A phenylalanine on a helix stands out at this site, where it forms a hydrophobic patch with several aliphatic side chains next to a charged loop. The target is a DUF3297 family protein from Burkholderiales, and the binder is a nanobody. All structures and binding outcomes here are computed, not measured.

Target: MTDTTQRPALPDRLSVHPGPHHVPAVFEHDIGIRFNGQERFDVEEYCVSEGWIKVPAGKTRDRKGRPLLIQLKGQVEAFYK

Starting nanobody: QVQLVESGGGLVQAGGSLRLSCVVSGSTSGYNIMGWYRQAPGKQRELVAAITKFGGEEYVDSVKGRFTISKDNAKKTVYLQMNSLKPEDTADYFCNLSNRYDPDADVWGQGTQVTVSS

Predicted complex (target, then binder):
Amino acid sequence: MTDTTQRPALPDRLSVHPGPHHVPAVFEHDIGIRFNGQERFDVEEYCVSEGWIKVPAGKTRDRKGRPLLIQLKGQVEAFYK
Amino acid sequence: QVQLVESGGGLVQAGGSLRLSCVVSGSTSGYNIMGWYRQAPGKQRELVAAITKFGGEEYVDSVKGRFTISKDNAKKTVYLQMNSLKPEDTADYFCNLSNRYDPDADVWGQGTQVTVSS
Repeated sequence: MTDTTQRPALPDRLSVHPGPHHVPAVFEHDIGIRFNGQERFDVEEYCVSEGWIKVPAGKTRDRKGRPLLIQLKGQVEAFYK
Repeated sequence: QVQLVESGGGLVQAGGSLRLSCVVSGSTSGYNIMGWYRQAPGKQRELVAAITKFGGEEYVDSVKGRFTISKDNAKKTVYLQMNSLKPEDTADYFCNLSNRYDPDADVWGQGTQVTVSS
């Protein structure tokens, strides 16, 4: 089938977390995120049109020992690898 | 019902390596962070490593450079490659599915023991 490598269009906003911006089908593929021209691997949510990503940052930890998320404003590109 | 089954623990000499596996049965749609935690006798359970669906990886400082978390989406499996093991890494290791916004949604495996002899 010619479509076995075809992947759905990446949404304008996409989160790894449950909710209205979580799209399971795209996560069957490897996704890259570029922020201000540099690929980042720590992104947990992005929005291209609003120009932000949410990433773990800082020393503050949640109850599971993981960094809390912060929002960074900038140029966002999402792409399939 | 989502279930997690860990394997790969055992006894190993200091400086050695182990690879832990966690096979997920059921849907992962509600769980966006897959992780490994450990609990040594008399200590609180602590995060060791976590991976997200965009491939973001987090590690506790004591394992950085020695442990690598990874995933295989097709096999619904999360791995923890543990290199340069130290006696301080001795613990029961637990697989976890979670997200940042719903602490009551966590799923835990039964654990697999790692013992590192000096």

Numbering runs sequentially along each chain, with no antibody scheme. At the start, binder F54 in CDR2 sits against that phenylalanine, target F27, along with target L14, V16, I31, I33, V43, E44 and Y46. Binder R100 in CDR3 forms a salt bridge with target E44. Below, edited residues always belong to the binder, and the residues they contact belong to the target.

## Design 1: S29->D/Y101->R

S29 in CDR1 grazes target H22 and P24, and Y101 in CDR3 rests on H17. Predicted affinity after these edits is about unchanged, so the start remains the running best.

In a shifted pose, D29 hydrogen-bonds to H22, while R101 contacts H17 and L69 but lies near the like-charged R66. Binder N73 gains target E28, but binder G56 and N99 lose F41 and P18, respectively. Gains and losses may cancel.

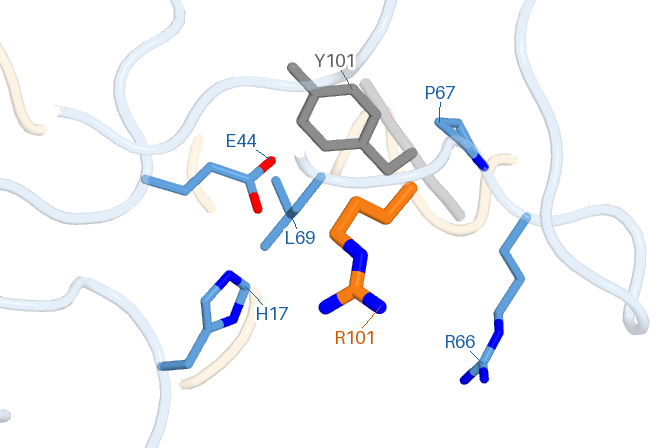
Y101->R near target H17, R66 and L69, with the old binder laid onto the new pose, the old side chain gray, the new one orange and target residues blue. Only one of the repeated predictions is pictured each time, with dashes for its possible hydrogen bonds; the text counts only contacts that most of the models share.

## Design 2: T52->V/K53->G

In CDR2, T52 brushes target V43 and E44, and K53 leans on F27. The computed verdict is improved binding, making this the running best.

Both new residues make only light contact, but binder F54 gains a backbone hydrogen bond with target F41 while losing E44. Glycine's flexibility or the removal of a charge beside the hydrophobic patch could help, though neither edit is isolated.

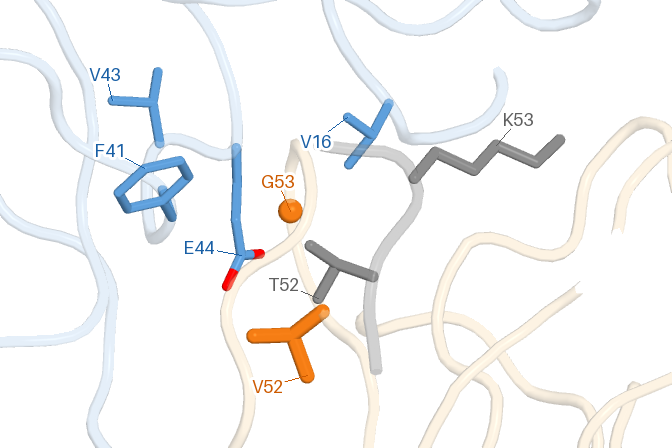
T52->V/K53->G near target V16, F41, V43 and E44, with the old binder laid onto the new pose.

## Design 3: N32->D

N32 in CDR1 lies against target V16 and hydrogen-bonds to H17. The change seems to hurt predicted binding and is dropped.

No reliable pose emerges. A charge beside V16 may be costly with the loops as they stand, but there are no new contacts to check that against.

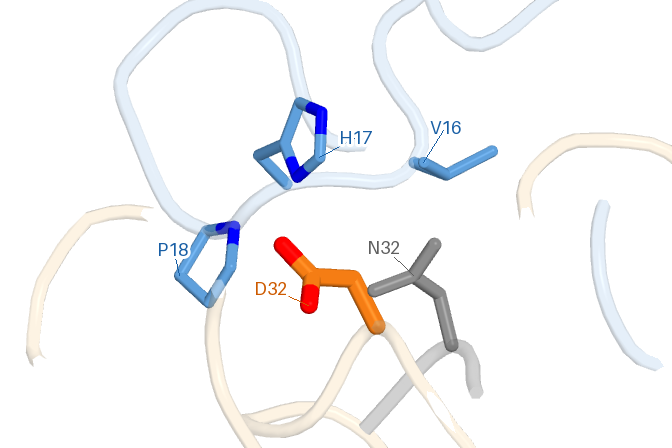
N32->D beside target V16, H17 and P18.

## Design 4: G55->T/S98->A

G55 in CDR2 skims target F41, and S98 in CDR3 lightly meets K64 and R66. Modelled affinity after the pair is sharply reduced.

The binder cannot be placed with confidence. A branched side chain at 55 might strain the loop carrying binder F54, although the alanine's share is unknown.

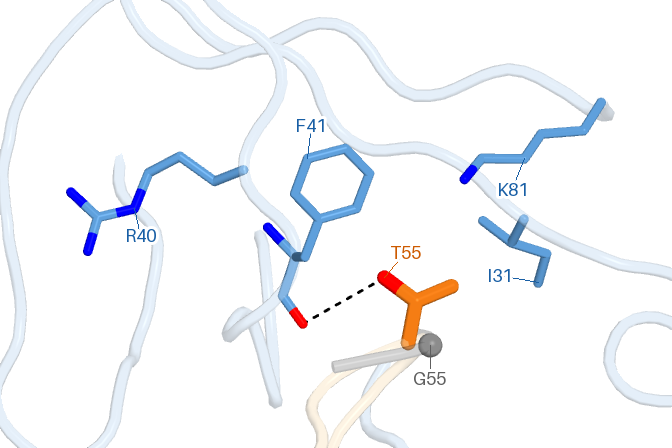
G55->T with target I31, R40, F41 and K81.

## Design 5: S29->D/G30->S/N32->D/V52->T

In CDR1, S29 grazes target P24, G30 grazes P18 and H22, and N32 holds V16 and H17. V52 just reaches F41. The verdict is better predicted binding, and all four edits enter the running best.

D29 settles on P24, S30 stays near P18, and the restored T52 contacts E44. D32 keeps the H17 hydrogen bond and sits against V16, H17 and P18. Binder F54 trades its F41 bond back for E44. Since N32->D alone is unfavorable, its effect apparently depends on the accompanying edits.

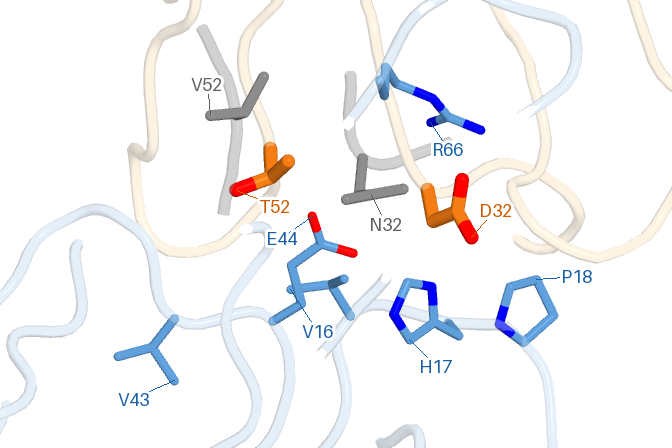
N32->D/V52->T with target V16, H17, P18 and E44.

## Design 6: G53->V/P103->Y

G53 lies lightly against target V16 and F27, while P103 in CDR3 has no steady partner. These changes seem to hurt badly in the prediction.

No dependable pose is found. Valine may distort the turn beside binder F54, or losing proline may reshape CDR3.

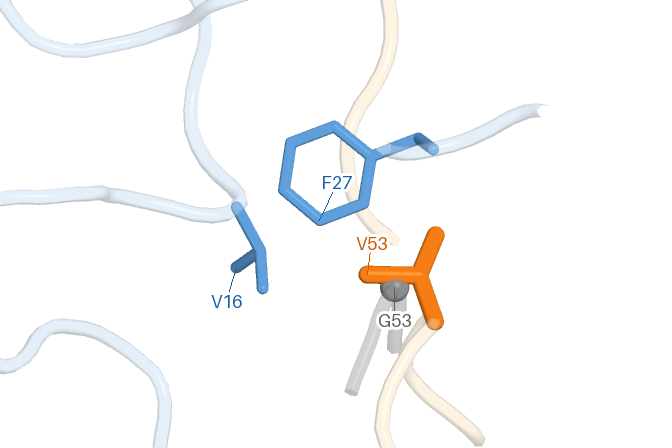
G53->V next to target V16 and F27.

## Design 7: Y31->I/D32->Y

Y31 in CDR1 brushes target V16 and P18, and D32 engages V16, H17 and P18. Expected affinity after these edits is reduced.

Binder I31 finds no lasting contact, and Y32 keeps only P18, although binder I33 picks up target H17. Losing the hydrogen bond from position 32 is one plausible cost.

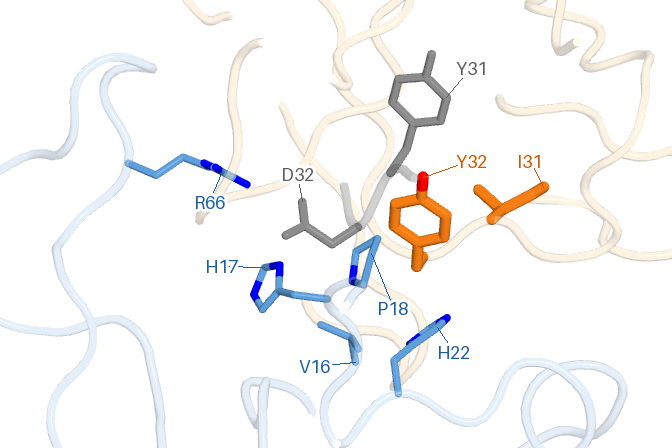
Y31->I/D32->Y near target V16, H17, P18 and H22.

## Design 8: F54->I/P103->L

F54 fills the hydrophobic patch around target F27, whereas P103 touches nothing consistently. The modelled verdict is much weaker binding.

The complex has no trustworthy pose. Isoleucine is hydrophobic but probably cannot cover the surface a flat ring does, and the proline edit may add to the loss.

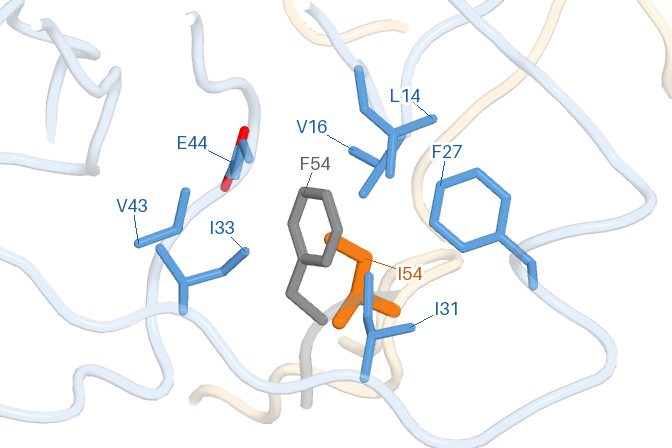
F54->I among target L14, V16, F27, I31 and I33.

## Design 9: T52->K/G53->D/F54->V/Y101->N

T52 rests on target E44, G53 skims V16 and F27, F54 occupies the patch, and Y101 lies on H17. The combination seems to hurt predicted binding severely.

Placement becomes uncertain. Removing two aromatic rings while adding charges beside a hydrophobic surface offers several possible causes, which this design cannot separate.

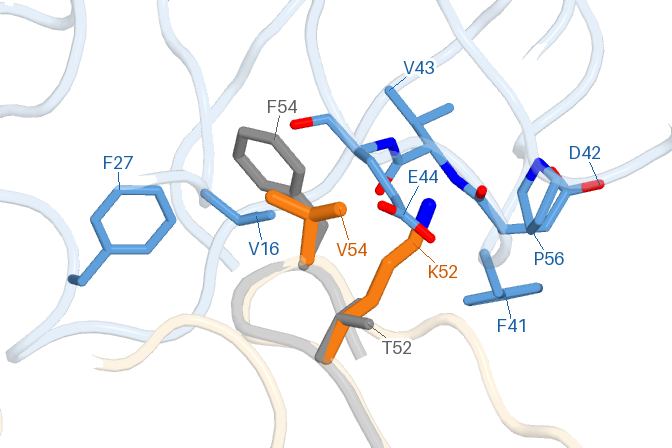
T52->K/F54->V near target V16, F27, V43 and E44, with the variant laid onto the earlier design's pose.

## Design 10: Y31->F/E57->R

Y31 makes glancing contact with target V16 and P18, as E57 in CDR2 does with F41. Computed affinity after the pair is lower.

F31 and R57 keep those same light contacts, so the contacts do not explain the loss.

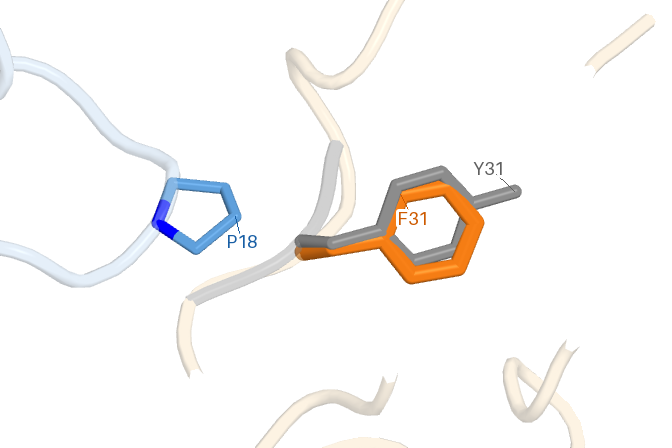
Y31->F beside target P18.

## Design 11: D29->E/G53->H/F54->Y/G56->S

D29 sits on target P24, G53 borders V16 and F27, F54 fills the patch, and G56 shares a backbone hydrogen bond with F41. The predicted verdict is greatly reduced binding.

No convincing pose results. Burying a tyrosine hydroxyl could be costly, as could replacing two loop glycines, but no single edit can be blamed.

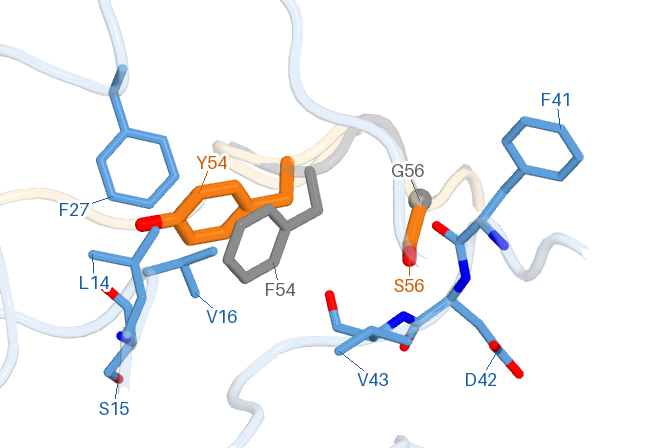
F54->Y/G56->S near target L14, V16, F27 and F41, with the variant laid onto the earlier design's pose.

## Design 12: E58->D/S98->G

E58 in CDR2 forms a salt bridge with target R61, and S98 grazes K64 and R66. These changes seem to help modelled binding, and both join the running best.

D58 keeps the bridge, while G98 has no stable contact. Binder D32 gains a salt bridge with target R66, and binder T52 loses E44. The smaller side chains may let the binder settle differently against the basic loop.

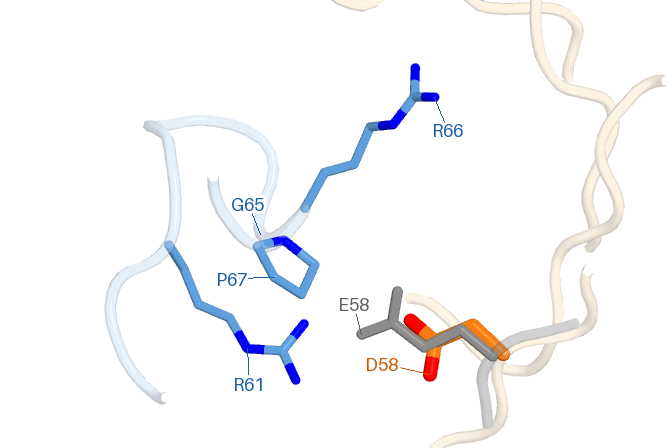
E58->D with target R61, G65, R66 and P67.

## Design 13: G55->R

G55 only skims target F41. Predicted affinity after this edit is far lower.

R55 makes a salt bridge with target D30, while binder N99 loses target P18. The new charge pair evidently does not cover the cost. Together with the design containing G55->T, this suggests that the turn needs glycine's small size or backbone freedom.

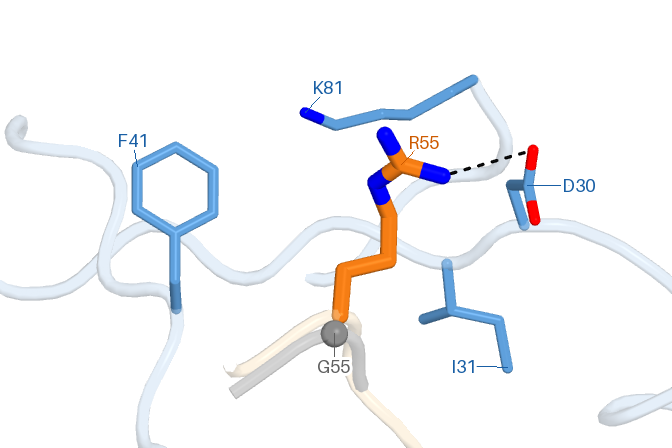
G55->R near target D30, I31, F41 and K81.

## Design 14: D32->W/G56->L

D32 contacts target V16, hydrogen-bonds to H17 and pairs with R66, while G56 bonds to the F41 backbone. The computed verdict is a large drop in binding.

W32 lies on V16, P18 and H22, and L56 keeps the backbone bond while pressing on F41 and D42. Binder I33 and Y101 gain contacts, but binder R100 loses target R66. The added bulk probably fails to repay the polar interactions lost at 32.

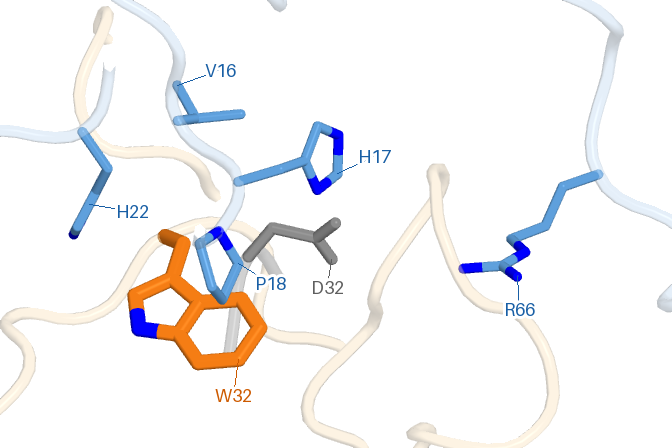
D32->W among target V16, H17, P18, H22 and R66.

## Design 15: R100->L

R100 lies along target H17, R66 and L69, forms a salt bridge with E44, and hydrogen-bonds to the P67 backbone. The change seems to hurt expected binding greatly.

No reliable pose remains. Leucine can make neither polar interaction, and those likely outweigh any repulsion between the arginine and target R66.

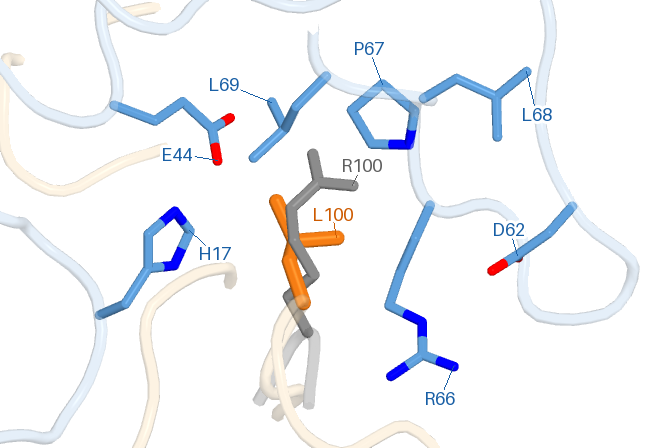
R100->L with target H17, E44, R66, P67 and L69.

## Design 16: I33->T

Binder I33 in CDR1 presses against target R66. Modelled affinity after the edit is improved, and T33 goes into the running best.

T33 only brushes R66, and binder D32 and R100 lose their salt bridge and packing with it. In exchange, framework Y37 hydrogen-bonds to the target K64 backbone, framework L47 meets G65, and binder D58 meets P67. The smaller residue may let this target loop approach the framework.

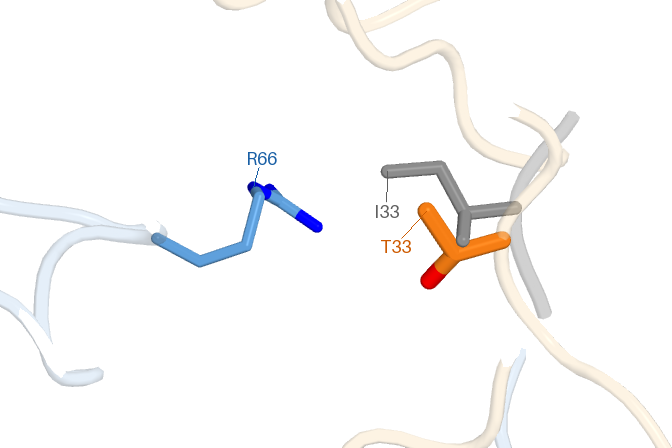
I33->T beside target R66.

## Design 17: F54->V

F54 still reaches across the patch, from target L14 and F27 to V43 and Y46. The verdict on this edit is reduced predicted binding.

V54 retains only target V16, F27 and I31, although binder T52 regains E44. This isolated edit supports the idea that the patch needs the ring's size and shape as well as its hydrophobicity.

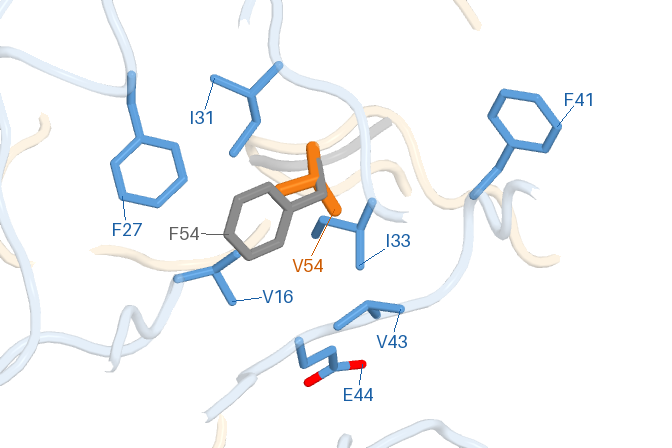
F54->V among target V16, F27, I31, I33 and V43.

## Design 18: S30->F/D58->F

S30 grazes target P18, while D58 forms salt bridges with R61 and R66 and touches P67. The pair seems to help computed binding and becomes the running best.

F30 has no steady partner, and F58 lies on R66 and P67. Binder Y31 gains target F27 and E28, binder T52 gains V16, and binder D32 lets go of V16 and H17. A ring against arginine and proline may be worth more than the salt bridges, but the CDR1 rearrangement could matter as much.

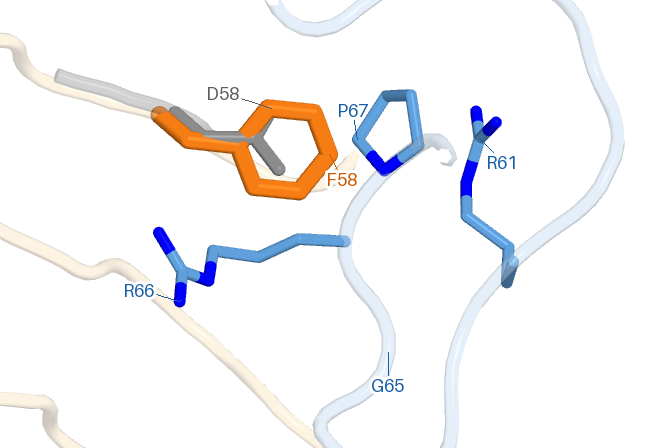
D58->F with target R61, G65, R66 and P67.

## Design 19: Y31->K

Y31 now rests on target F27 and E28. Expected affinity after the edit is reduced, so tyrosine stays.

K31 keeps F27 but loses E28 despite their opposite charges. Binder D32 and T52 also lose target P18 and E44, respectively. A broad ring probably suits this helix better than a flexible chain does.

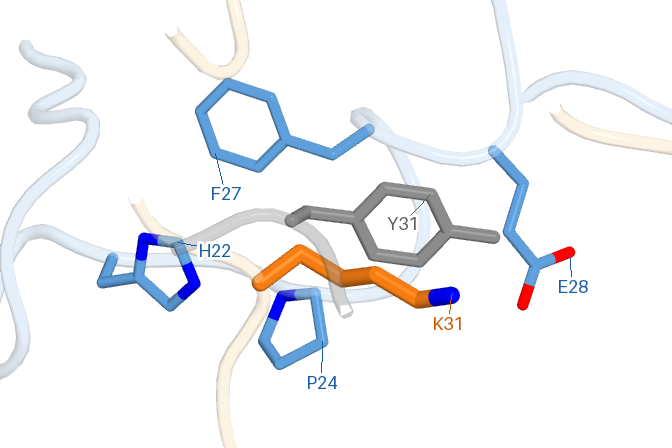
Y31->K near target H22, P24, F27 and E28.

## The overall best and what the target wants

Design 18 is the overall best, with a confidently modelled interface and far better predicted binding than the start. Its net edits are S29->D/G30->F/N32->D/I33->T/K53->G/E58->F/S98->G.

Final nanobody: QVQLVESGGGLVQAGGSLRLSCVVSGSTDFYDTMGWYRQAPGKQRELVAAITGFGGEFYVDSVKGRFTISKDNAKKTVYLQMNSLKPEDTADYFCNLGNRYDPDADVWGQGTQVTVSS

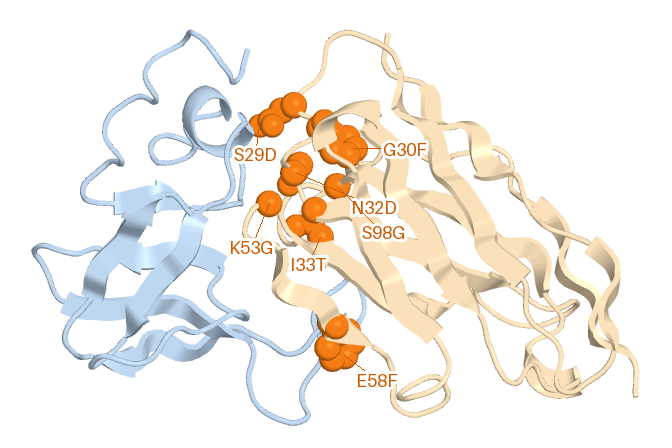
The whole final complex, with the target pale blue, the binder pale orange and side chains that differ from the start shown as orange spheres.

The predictions favor two binder anchors: phenylalanine at 54 to fill the patch around target F27, and arginine at 100 to pair with target E44 and D62 and bond to the P67 backbone. They also favor glycines at binder 53, 55 and 56, though only 55 is tested alone.

Along the target's charged loop, the preferred binder has a small threonine at 33 and an aromatic ring at 58, the latter supported only as part of a pair. Binder Y37, L47, N96 and D106 also hold that loop, with D106 bridging to target R63 and K64. In CDR1, the predictions favor tyrosine at 31 against the target helix and a small polar residue at 32, where the best choice depends on the surrounding sequence.

They argue against shrinking binder F54, making position 100 aliphatic, crowding the CDR2 glycines or putting large aromatics at 32. An extra salt bridge or more packing does not by itself mean better predicted binding.